The target is the hydrogenase accessory protein HypB from Bacillota: MEIKVLHQIMDWNEDVSQEVRETLAGHKICMVNVMGSPGAGKTSMITALIGALKDRFRIGVIEGDIAGKIDAERIADLGIPTVQLNTDGACHIEAMSIRAILPELPLDSLDLIFVENIGNLVCPAEFRIGESLRITLLSIPEGDDKVEKYPLMFTDTDCLVLNKYDMLPYFDFDAERVVANYHTVNPGAPFFHVNSRDGEGVGELAEFIAGKISAAFGEDAALTGDATAAGETAPAEEAAPADDRS

We start from this 67-residue minibinder: SLRRQLVEQRAEATAAFLARHPEPLAPYGEDAPRATPSARVEGDEASIELRDADGRVVFRFPVEPPR

Modelled complex:
């Protein structure tokens, strides 16, 4: 039996993840990886964020699914370019799958892509997929032990979203402890309280995302909810793509 | 402990990945991509074990927590 260093094995996924990031940067696209358990409300959250952001950004969606077509049709009914990514039983979306599916989206016509990752609190944490941002979603009904039980999902996320926050009176849920545990593994990282069904708190999360897009690519990356506009659209200031991997 | 949870989660995720994508194992020998990966946890330590067709552990990769 031989003992080997594991980090060299994982360079292969990171190389593909970097290739995806470069492709997206070349198109000035921010890709947001939405992670969380099956009950966290990822689809509802993405739908609410689309409603808040579609007048400012051209949005596409990649819907992860283990075995079939589930939520891609619901989002496509909003008039949003949407592709279904079947993971064939895998517990997470892989960077190779993102690379393969990106050509199915109209990349020259997009500013923002949401990825709905597989509902799982273990696998998605380990594998970057070329995303610009990670959002970890945790709902009140799931209970307040998830940061302690699955800390890897929280150590490298750009923000924590406590969803279904209106349900707090009905559950024995210590939100202060969850945030304290979260900050133990991800010091100073932002968090949000949201009800994705009625939109409460979604505006602050949407502004957080918009701020990241602006910091990466500068002002006026968005189209205002209309057909092609005449005239100048570029601002005087432009930011380089973000390489924050936290 | 936090360390145990981090290394256990990382080991489980990595083993599942290598089961689908054995190509990163090729540098460790022609038989490594054919072996079955699994997570092993003992106390606050975790590793990925590769088992041959006879069930023998031929390689072990210790897992470290993220920085």
């Amino acid at each position: 039996m031989e003992i080997k260093v594991l980090h060299q094995i994982m360079d292969w996924n990171e190389d593909v993840s970097q290739e995806v990031r470069e492709t997206l940067a070349g198109h000035k696209i921010c890709m947001v990886n939405v992670m969380g358990s099956p009950g966290a409300g990822k689809t509802s959250m993405i739908t609410a964020l689309i409603g808040a952001l579609k007048d400012r950004f051209r949005i596409g969606v990649i819907e992860g699914d283990i075995a079939g077509k589930i939520d891609a049709e619901r989002i496509a009914d909003l008039g949003i370019p949407t592709v279904q990514l079947n993971t064939d039983g895998a517990c997470h979306i892989e960077a190779m799958s993102i690379r393969a599916i990106l050509p199915e989206l109209p990349l020259d016509s997009l500013d923002l892509i949401f990825v709905e990752n597989i509902g799982n609190l273990v696998c998605p944490a380990e594998f970057r997929i070329g995303e610009s941002l990670r959002i970890t979603l945790l709902s009140i009904p799931e209970g307040d032990d998830k940061v302690e039980k699955y800390p890897l999902m929280f150590t490298d996320t750009d923000c924590l979203v406590l969803n279904k926050y209106d349900m707090l009176p009905y559950f024995d849920f210590d939100a202060e402890r969850v945030v304290a545990n979260y900050h133990t593994v991800n010091p100073g990282a932002p968090f949000f309280h949201v009800n994705s069904r009625d939109g409460e708190g979604v505006g602050e999360l949407a502004e957080f995302i918009a701020g990241k897009i602006s910091a990466a690519f500068g002002e006026d990356a968005a189209l205002t909810g209309d057909a092609t506009a005449a005239g100048e659209t570029a601002p005087a200031e432009e930011a380089a793509p973000a390489d924050d991997r936290s | 402990s936090l360390r145990r949870q981090l290394v256990e989660q990382r080991a489980e995720a990595t083993a599942a990945f290598l089961a689908r994508h054995p190509e990163p194992l090729a540098p460790y020998g022609e038989d490594a991509p054919r072996a079955t990966p699994s997570a092993r946890v003992e106390g606050d330590e975790a590793s990925i074990e590769l088992r041959d067709a006879d069930g023998r552990v031929v390689f072990r990769f210790p897992v470290e927590p993220p920085r």

The binder's first helix lies across target P151, L152, E126 and F127, reaching toward W12 and E94, while its third strand runs beside the target's N-terminal segment. Every structure and binding effect here is computed rather than measured. Each mutant is made from and compared with the reference, the best design so far.

## F17P

Binder F17, in the first helix, rests against target W12, M96 and F127. Would you expect F17P to loosen the hold? Yes, the predicted hold is far looser. No reliable bound arrangement emerges, probably because proline both removes the aromatic ring and disrupts the helix.

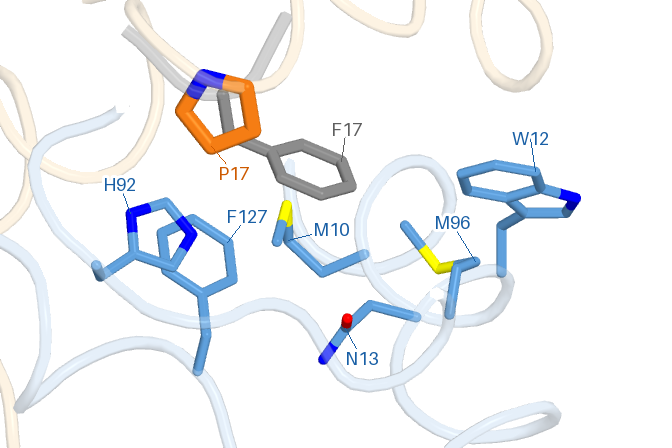
F17P is overlaid on the reference pose, with the old side chain gray, the new one orange, and target residues including W12, M96 and F127 blue. Only one of the repeated predictions is pictured each time, with dashes for its possible hydrogen bonds; some don't hold up in repeat predictions, and the text doesn't count them.

## Q5L

Early in that helix, binder Q5 touches target P151. Is Q5L likely to make the binder stickier? Yes, it is predicted to be far stickier, and it becomes the reference. Leucine still meets P151, and presumably suits its nonpolar ring better than an amide does. Binder Q9 also trades hydrogen bonds to the target backbone at L121 and V122 for one at K149.

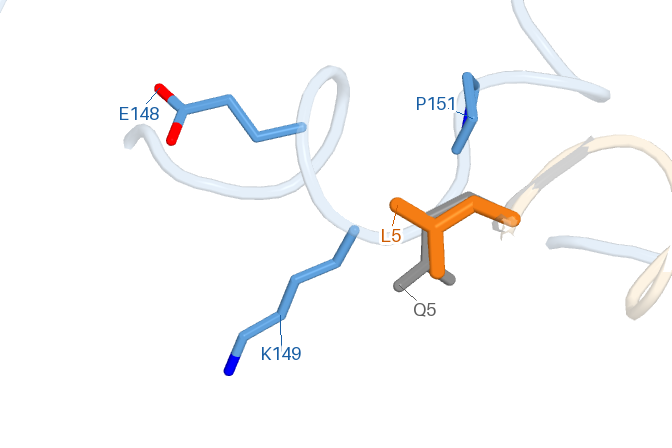
Q5L is shown beside target E148, K149 and P151.

## L18N

Binder L18, late in the first helix, leans on target I9. Before we order L18N, tell me: does it hurt binding? Yes, predicted binding suffers badly. The mutant finds no convincing placement, which suggests that polar asparagine cannot replace a hydrophobic partner for I9.

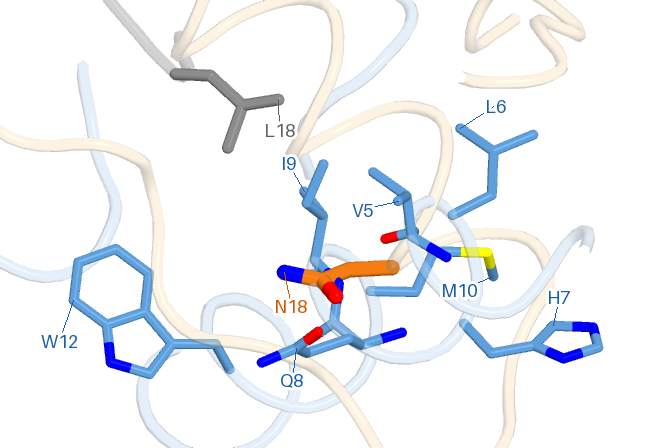
L18N is overlaid on the reference pose near target V5, I9 and W12.

## R10S

In mid-helix, binder R10 forms a salt bridge with target E126 and touches L152. Should R10S weaken the grip? Yes, the modelled grip weakens. Serine hydrogen-bonds to E126, but that apparently cannot repay the lost charge pairing and reach to L152.

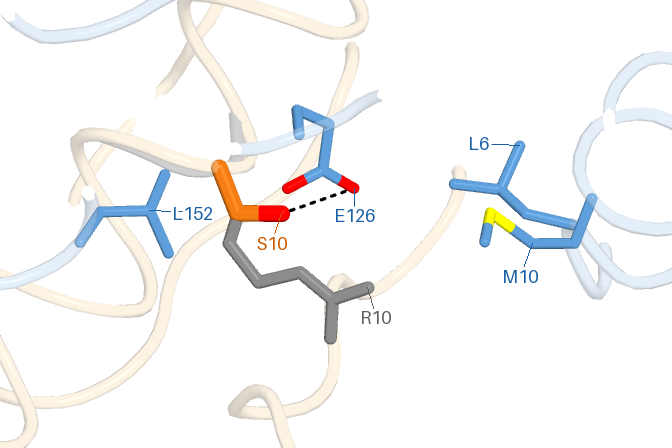
R10S appears with target E126 and L152.

## R10Y

Would R10Y, putting a ring where the binder's arginine meets target E126 and L152, make it stickier? No, it is predicted to be far less sticky, with no dependable bound structure. Tyrosine cannot form the salt bridge, and its rigid bulk may fit poorly here.

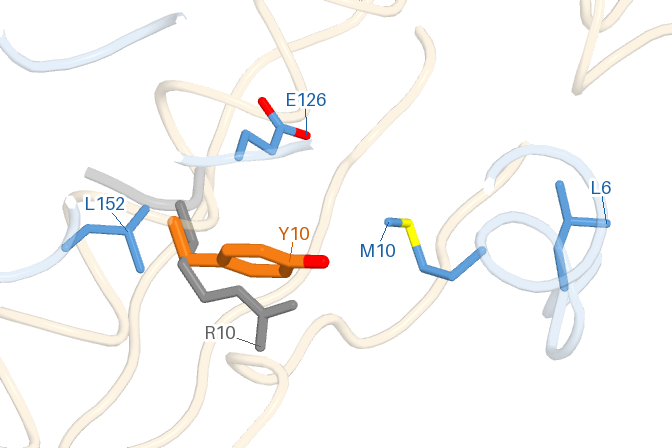
R10Y is drawn among target L6, M10, E126 and L152.

## L5R

Return to binder L5, which sits against target P151. Does L5R hurt binding? Yes, computed binding suffers. Arginine touches target K149 as well as P151, while binder Q9 shifts a hydrogen bond from the backbone of target K149 to L121. A positive charge beside a lysine is probably a poorer match than leucine.

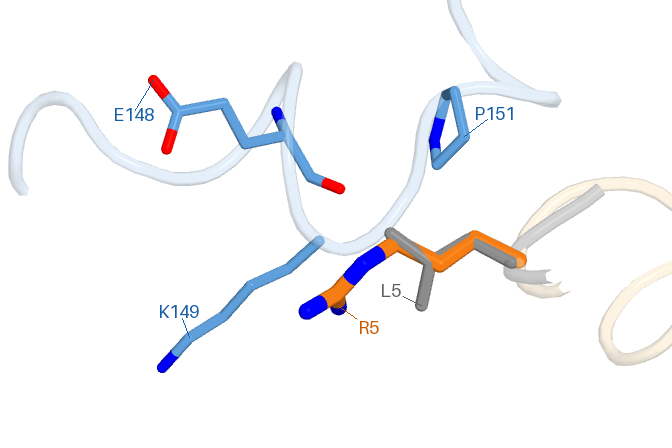
L5R is shown with target E148, K149 and P151.

## H21Y

Binder H21, in the loop after the first helix, touches target W12 and hydrogen-bonds to E94. Would you expect H21Y to loosen the hold? Yes, it loosens in the prediction. Tyrosine keeps both partners, adds target M96 and hydrogen-bonds to S97. Elsewhere, binder R10 loses target L152 and binder R20 loses its bond to target D88, so accommodating the larger ring may cost more than it gains.

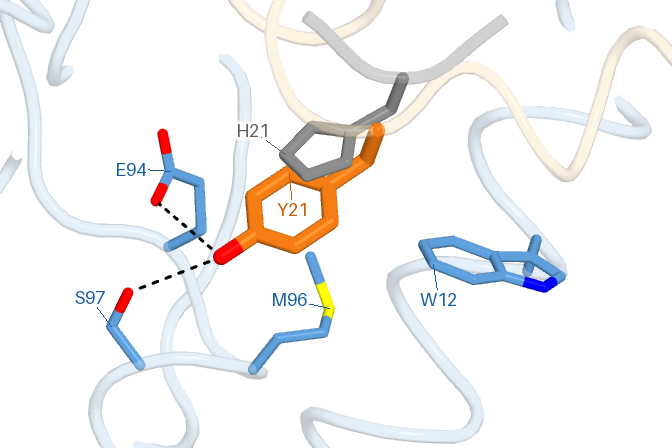
H21Y appears beside target W12, E94, M96 and S97.

## E64R

Binder E64, in the closing loop, only grazes target I3 and L6. Is the charge reversal E64R likely to add stickiness? No, the mutant is predicted to be less sticky. Arginine just brushes target L6, binder Y28 gains a hydrogen bond to target Q8, and binder R10 leaves target L152. These changes offer no clear explanation.

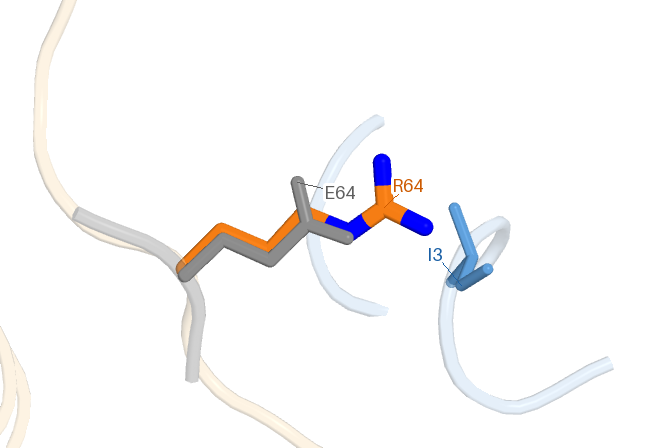
E64R is drawn with target I3.

## L18W

Suppose we enlarge the binder leucine that meets target I9. Does L18W harm binding? Yes, predicted binding falls sharply. Tryptophan still touches I9, and binder F17 gains contacts, while binder R10 loses target L152. Perhaps the bulky ring shifts how the helix sits; hydrophobicity alone seems insufficient here.

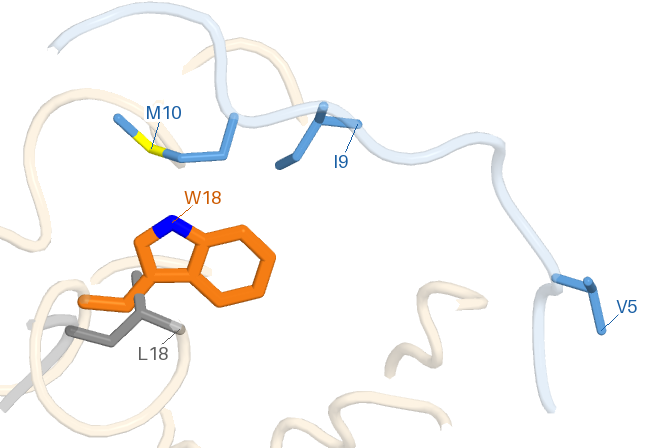
L18W is shown near target V5, I9 and M10.

## F17V

In the reference, binder F17 lies against target W12 and F127. Will F17V slacken the hold? Yes, the computed hold is far weaker, and no credible complex results. Valine is nonpolar but short and less suited to a helix; like proline, it probably cannot fill the space between these aromatic rings.

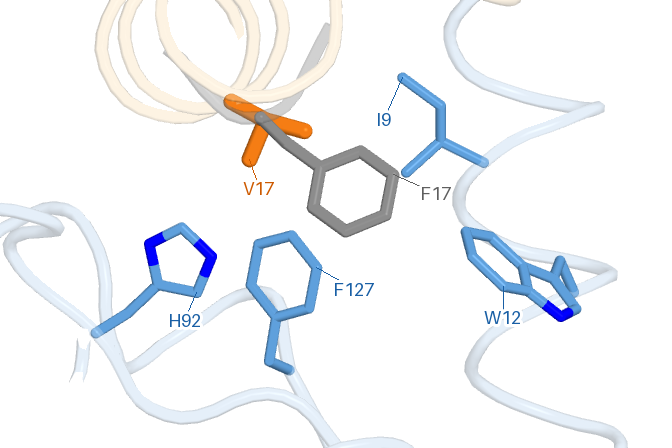
F17V appears among target I9, W12, H92 and F127.

## V63M

Binder V63, just past the third strand, contacts target L6. Might V63M make the binder stickier? No, it is predicted to stick less well. Methionine keeps that contact, but binder P66 loses target L152, and binder R20 and Y28 lose hydrogen bonds to the target backbone. The longer side chain may nudge the binder out of position.

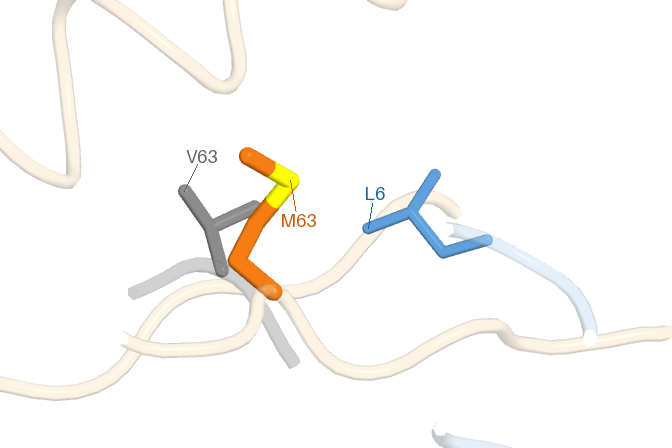
V63M is drawn beside target L6.

## A13R

Binder A13, in the first helix, sits against target E126. Before A13R goes on the order sheet, would it hurt? Yes, modelled binding suffers greatly, leaving the binder's placement uncertain. Although a negative charge is nearby, there is probably too little room for arginine where alanine fits.

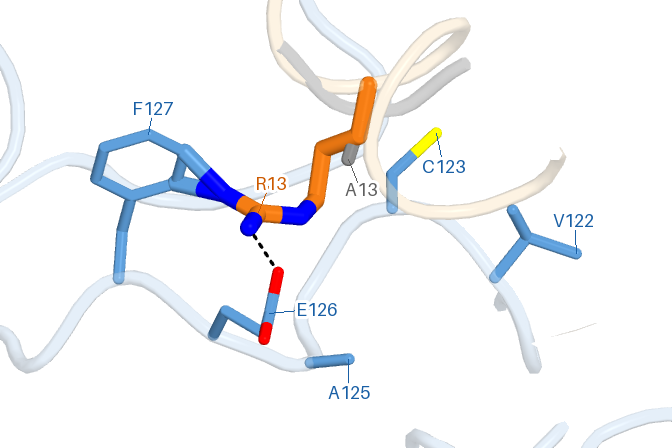
A13R is shown with target C123, E126 and F127.

## Q9L

From the first helix, binder Q9 touches target V122, Y150 and L152 and hydrogen-bonds to the backbone of K149 and L152. Would you expect Q9L to loosen the hold? Yes, the predicted loss is large, with no trustworthy binding geometry. Leucine's side chain cannot make those bonds and would likely leave buried backbone groups without partners.

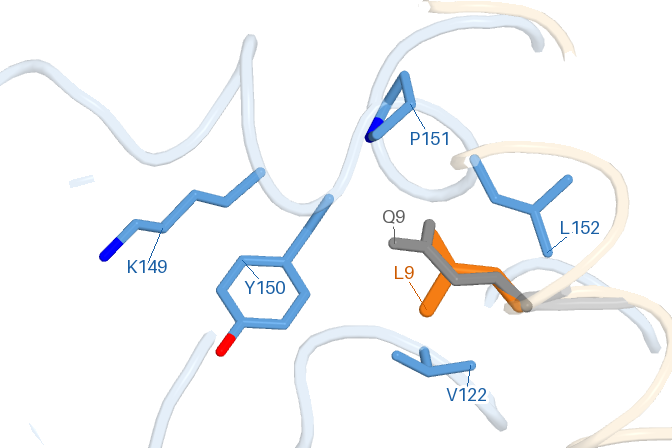
Q9L is overlaid on the reference pose near target V122, K149, Y150 and L152.

## L6Y

A helical turn earlier, binder L6 nestles against target P151 and L152. Is L6Y likely to be stickier? No, it is computed to be far less sticky. No well-defined complex emerges, possibly because tyrosine is too large and polar for this hydrophobic patch.

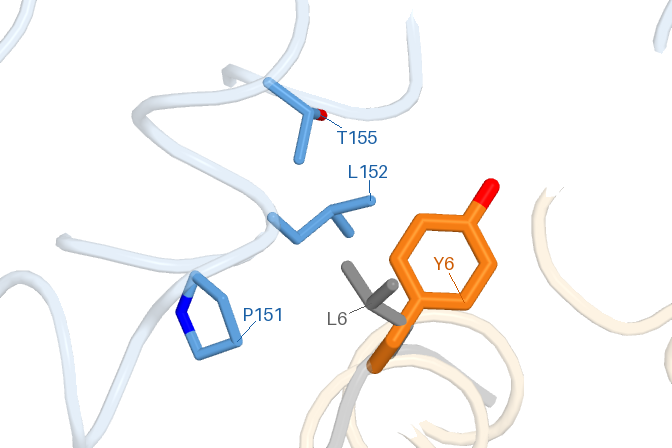
L6Y is overlaid on the reference pose beside target P151, L152 and T155.

## L25D

Binder L25, in the second helix, makes no consistent contact with the target. Does L25D hurt binding? Yes, predicted binding suffers severely. Aspartate has no regular partner either, but binder F17 loses target W12 and picks up N13 and E94. A charge here may disturb the binder's own packing and so rearrange the interface.

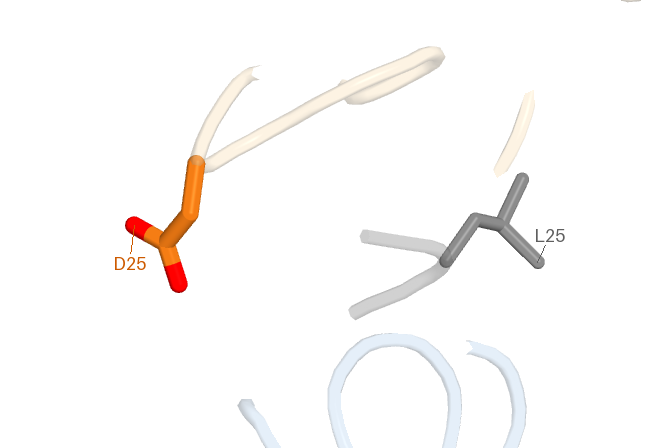
L25D is shown with the reference binder laid onto the mutant's pose and no target residue near enough to draw.

## R10E

Consider again binder R10, paired with target E126 and touching L152. Should R10E loosen the grip? Yes, the modelled grip is far looser, and the binder has no reliable placement. Glutamate presumably repels E126. Together with serine and tyrosine, it argues for a long, positive side chain here.

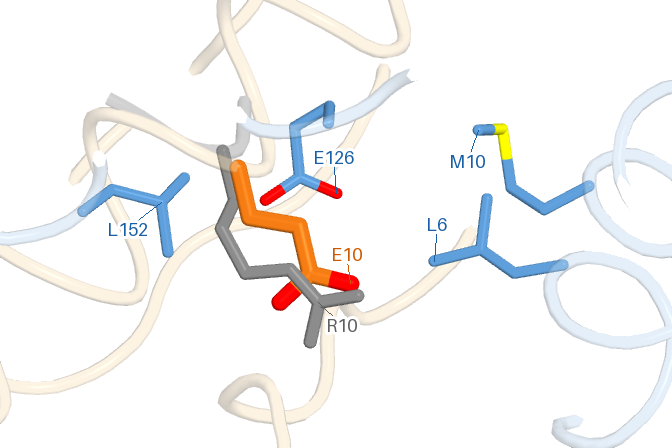
R10E appears with target M10, E126 and L152.

## T14I

Binder T14, in the first helix, touches target L6. Is T14I likely to make the binder stickier? Yes, it is predicted to be stickier, and this mutant, which retains Q5L, becomes the reference. Isoleucine meets target M10 and E126 instead, while binder H21 gains target M96 and binder F59 gains target V5. Replacing the hydroxyl with more hydrocarbon plausibly improves packing against methionine.

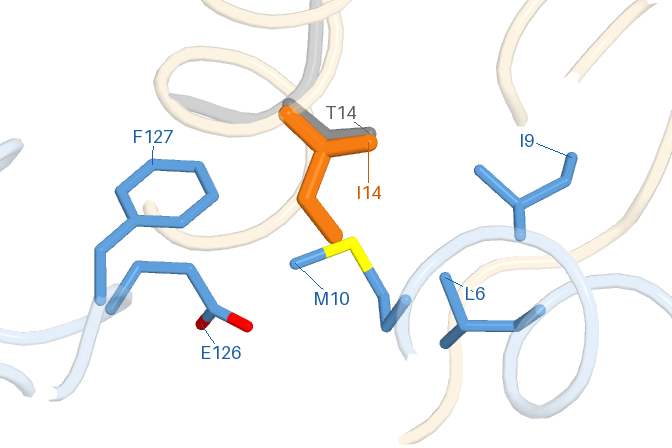
T14I is drawn among target L6, M10 and E126.

## P62M

Binder P62, in the third strand, only skims target L6. Tell me, does P62M hurt binding? No, it is essentially neutral in the prediction, and the reference stays. Methionine reaches target E2 and binder E23 touches target W12, but these contacts may be too peripheral to matter.

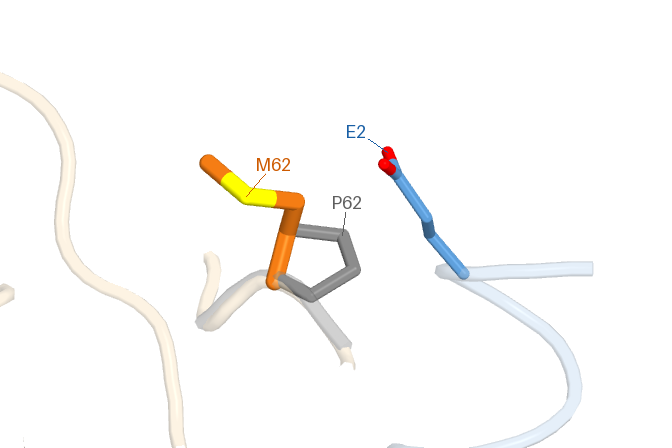
P62M is shown beside target E2.

## What HypB wants from a binder

The best design carries Q5L and T14I and is predicted to bind far better than the start: SLRRLLVEQRAEAIAAFLARHPEPLAPYGEDAPRATPSARVEGDEASIELRDADGRVVFRFPVEPPR

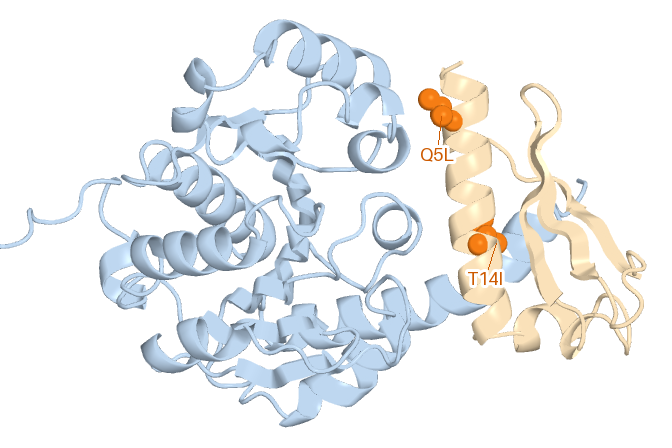
The whole complex shows the target in pale blue and the binder in pale orange, with the Q5L and T14I side chains as orange spheres.

The predictions favor an interface carried by the binder's first helix, with nonpolar side chains of fitting size: leucines at 5 and 6 against the target's P151 patch, isoleucine at 14 against target M10, phenylalanine at 17 against target W12 and F127, and leucine at 18 against target I9. Binder position 13 appears to need something small.

They also favor keeping specific polar partners: binder Q9 for the target backbone at K149 and L152, and binder R10 for target E126. Binder H21 and R20 both engage target E94, though R20 is untested.

They disfavor proline or valine at binder position 17, larger rings at 6, 18 and 21, polar replacements at 5 and 18, and losing the positive charge at 10. Even at the margins, binder L25, V63 and E64 fare better than their replacements, so a residue with little target contact is not necessarily free to change.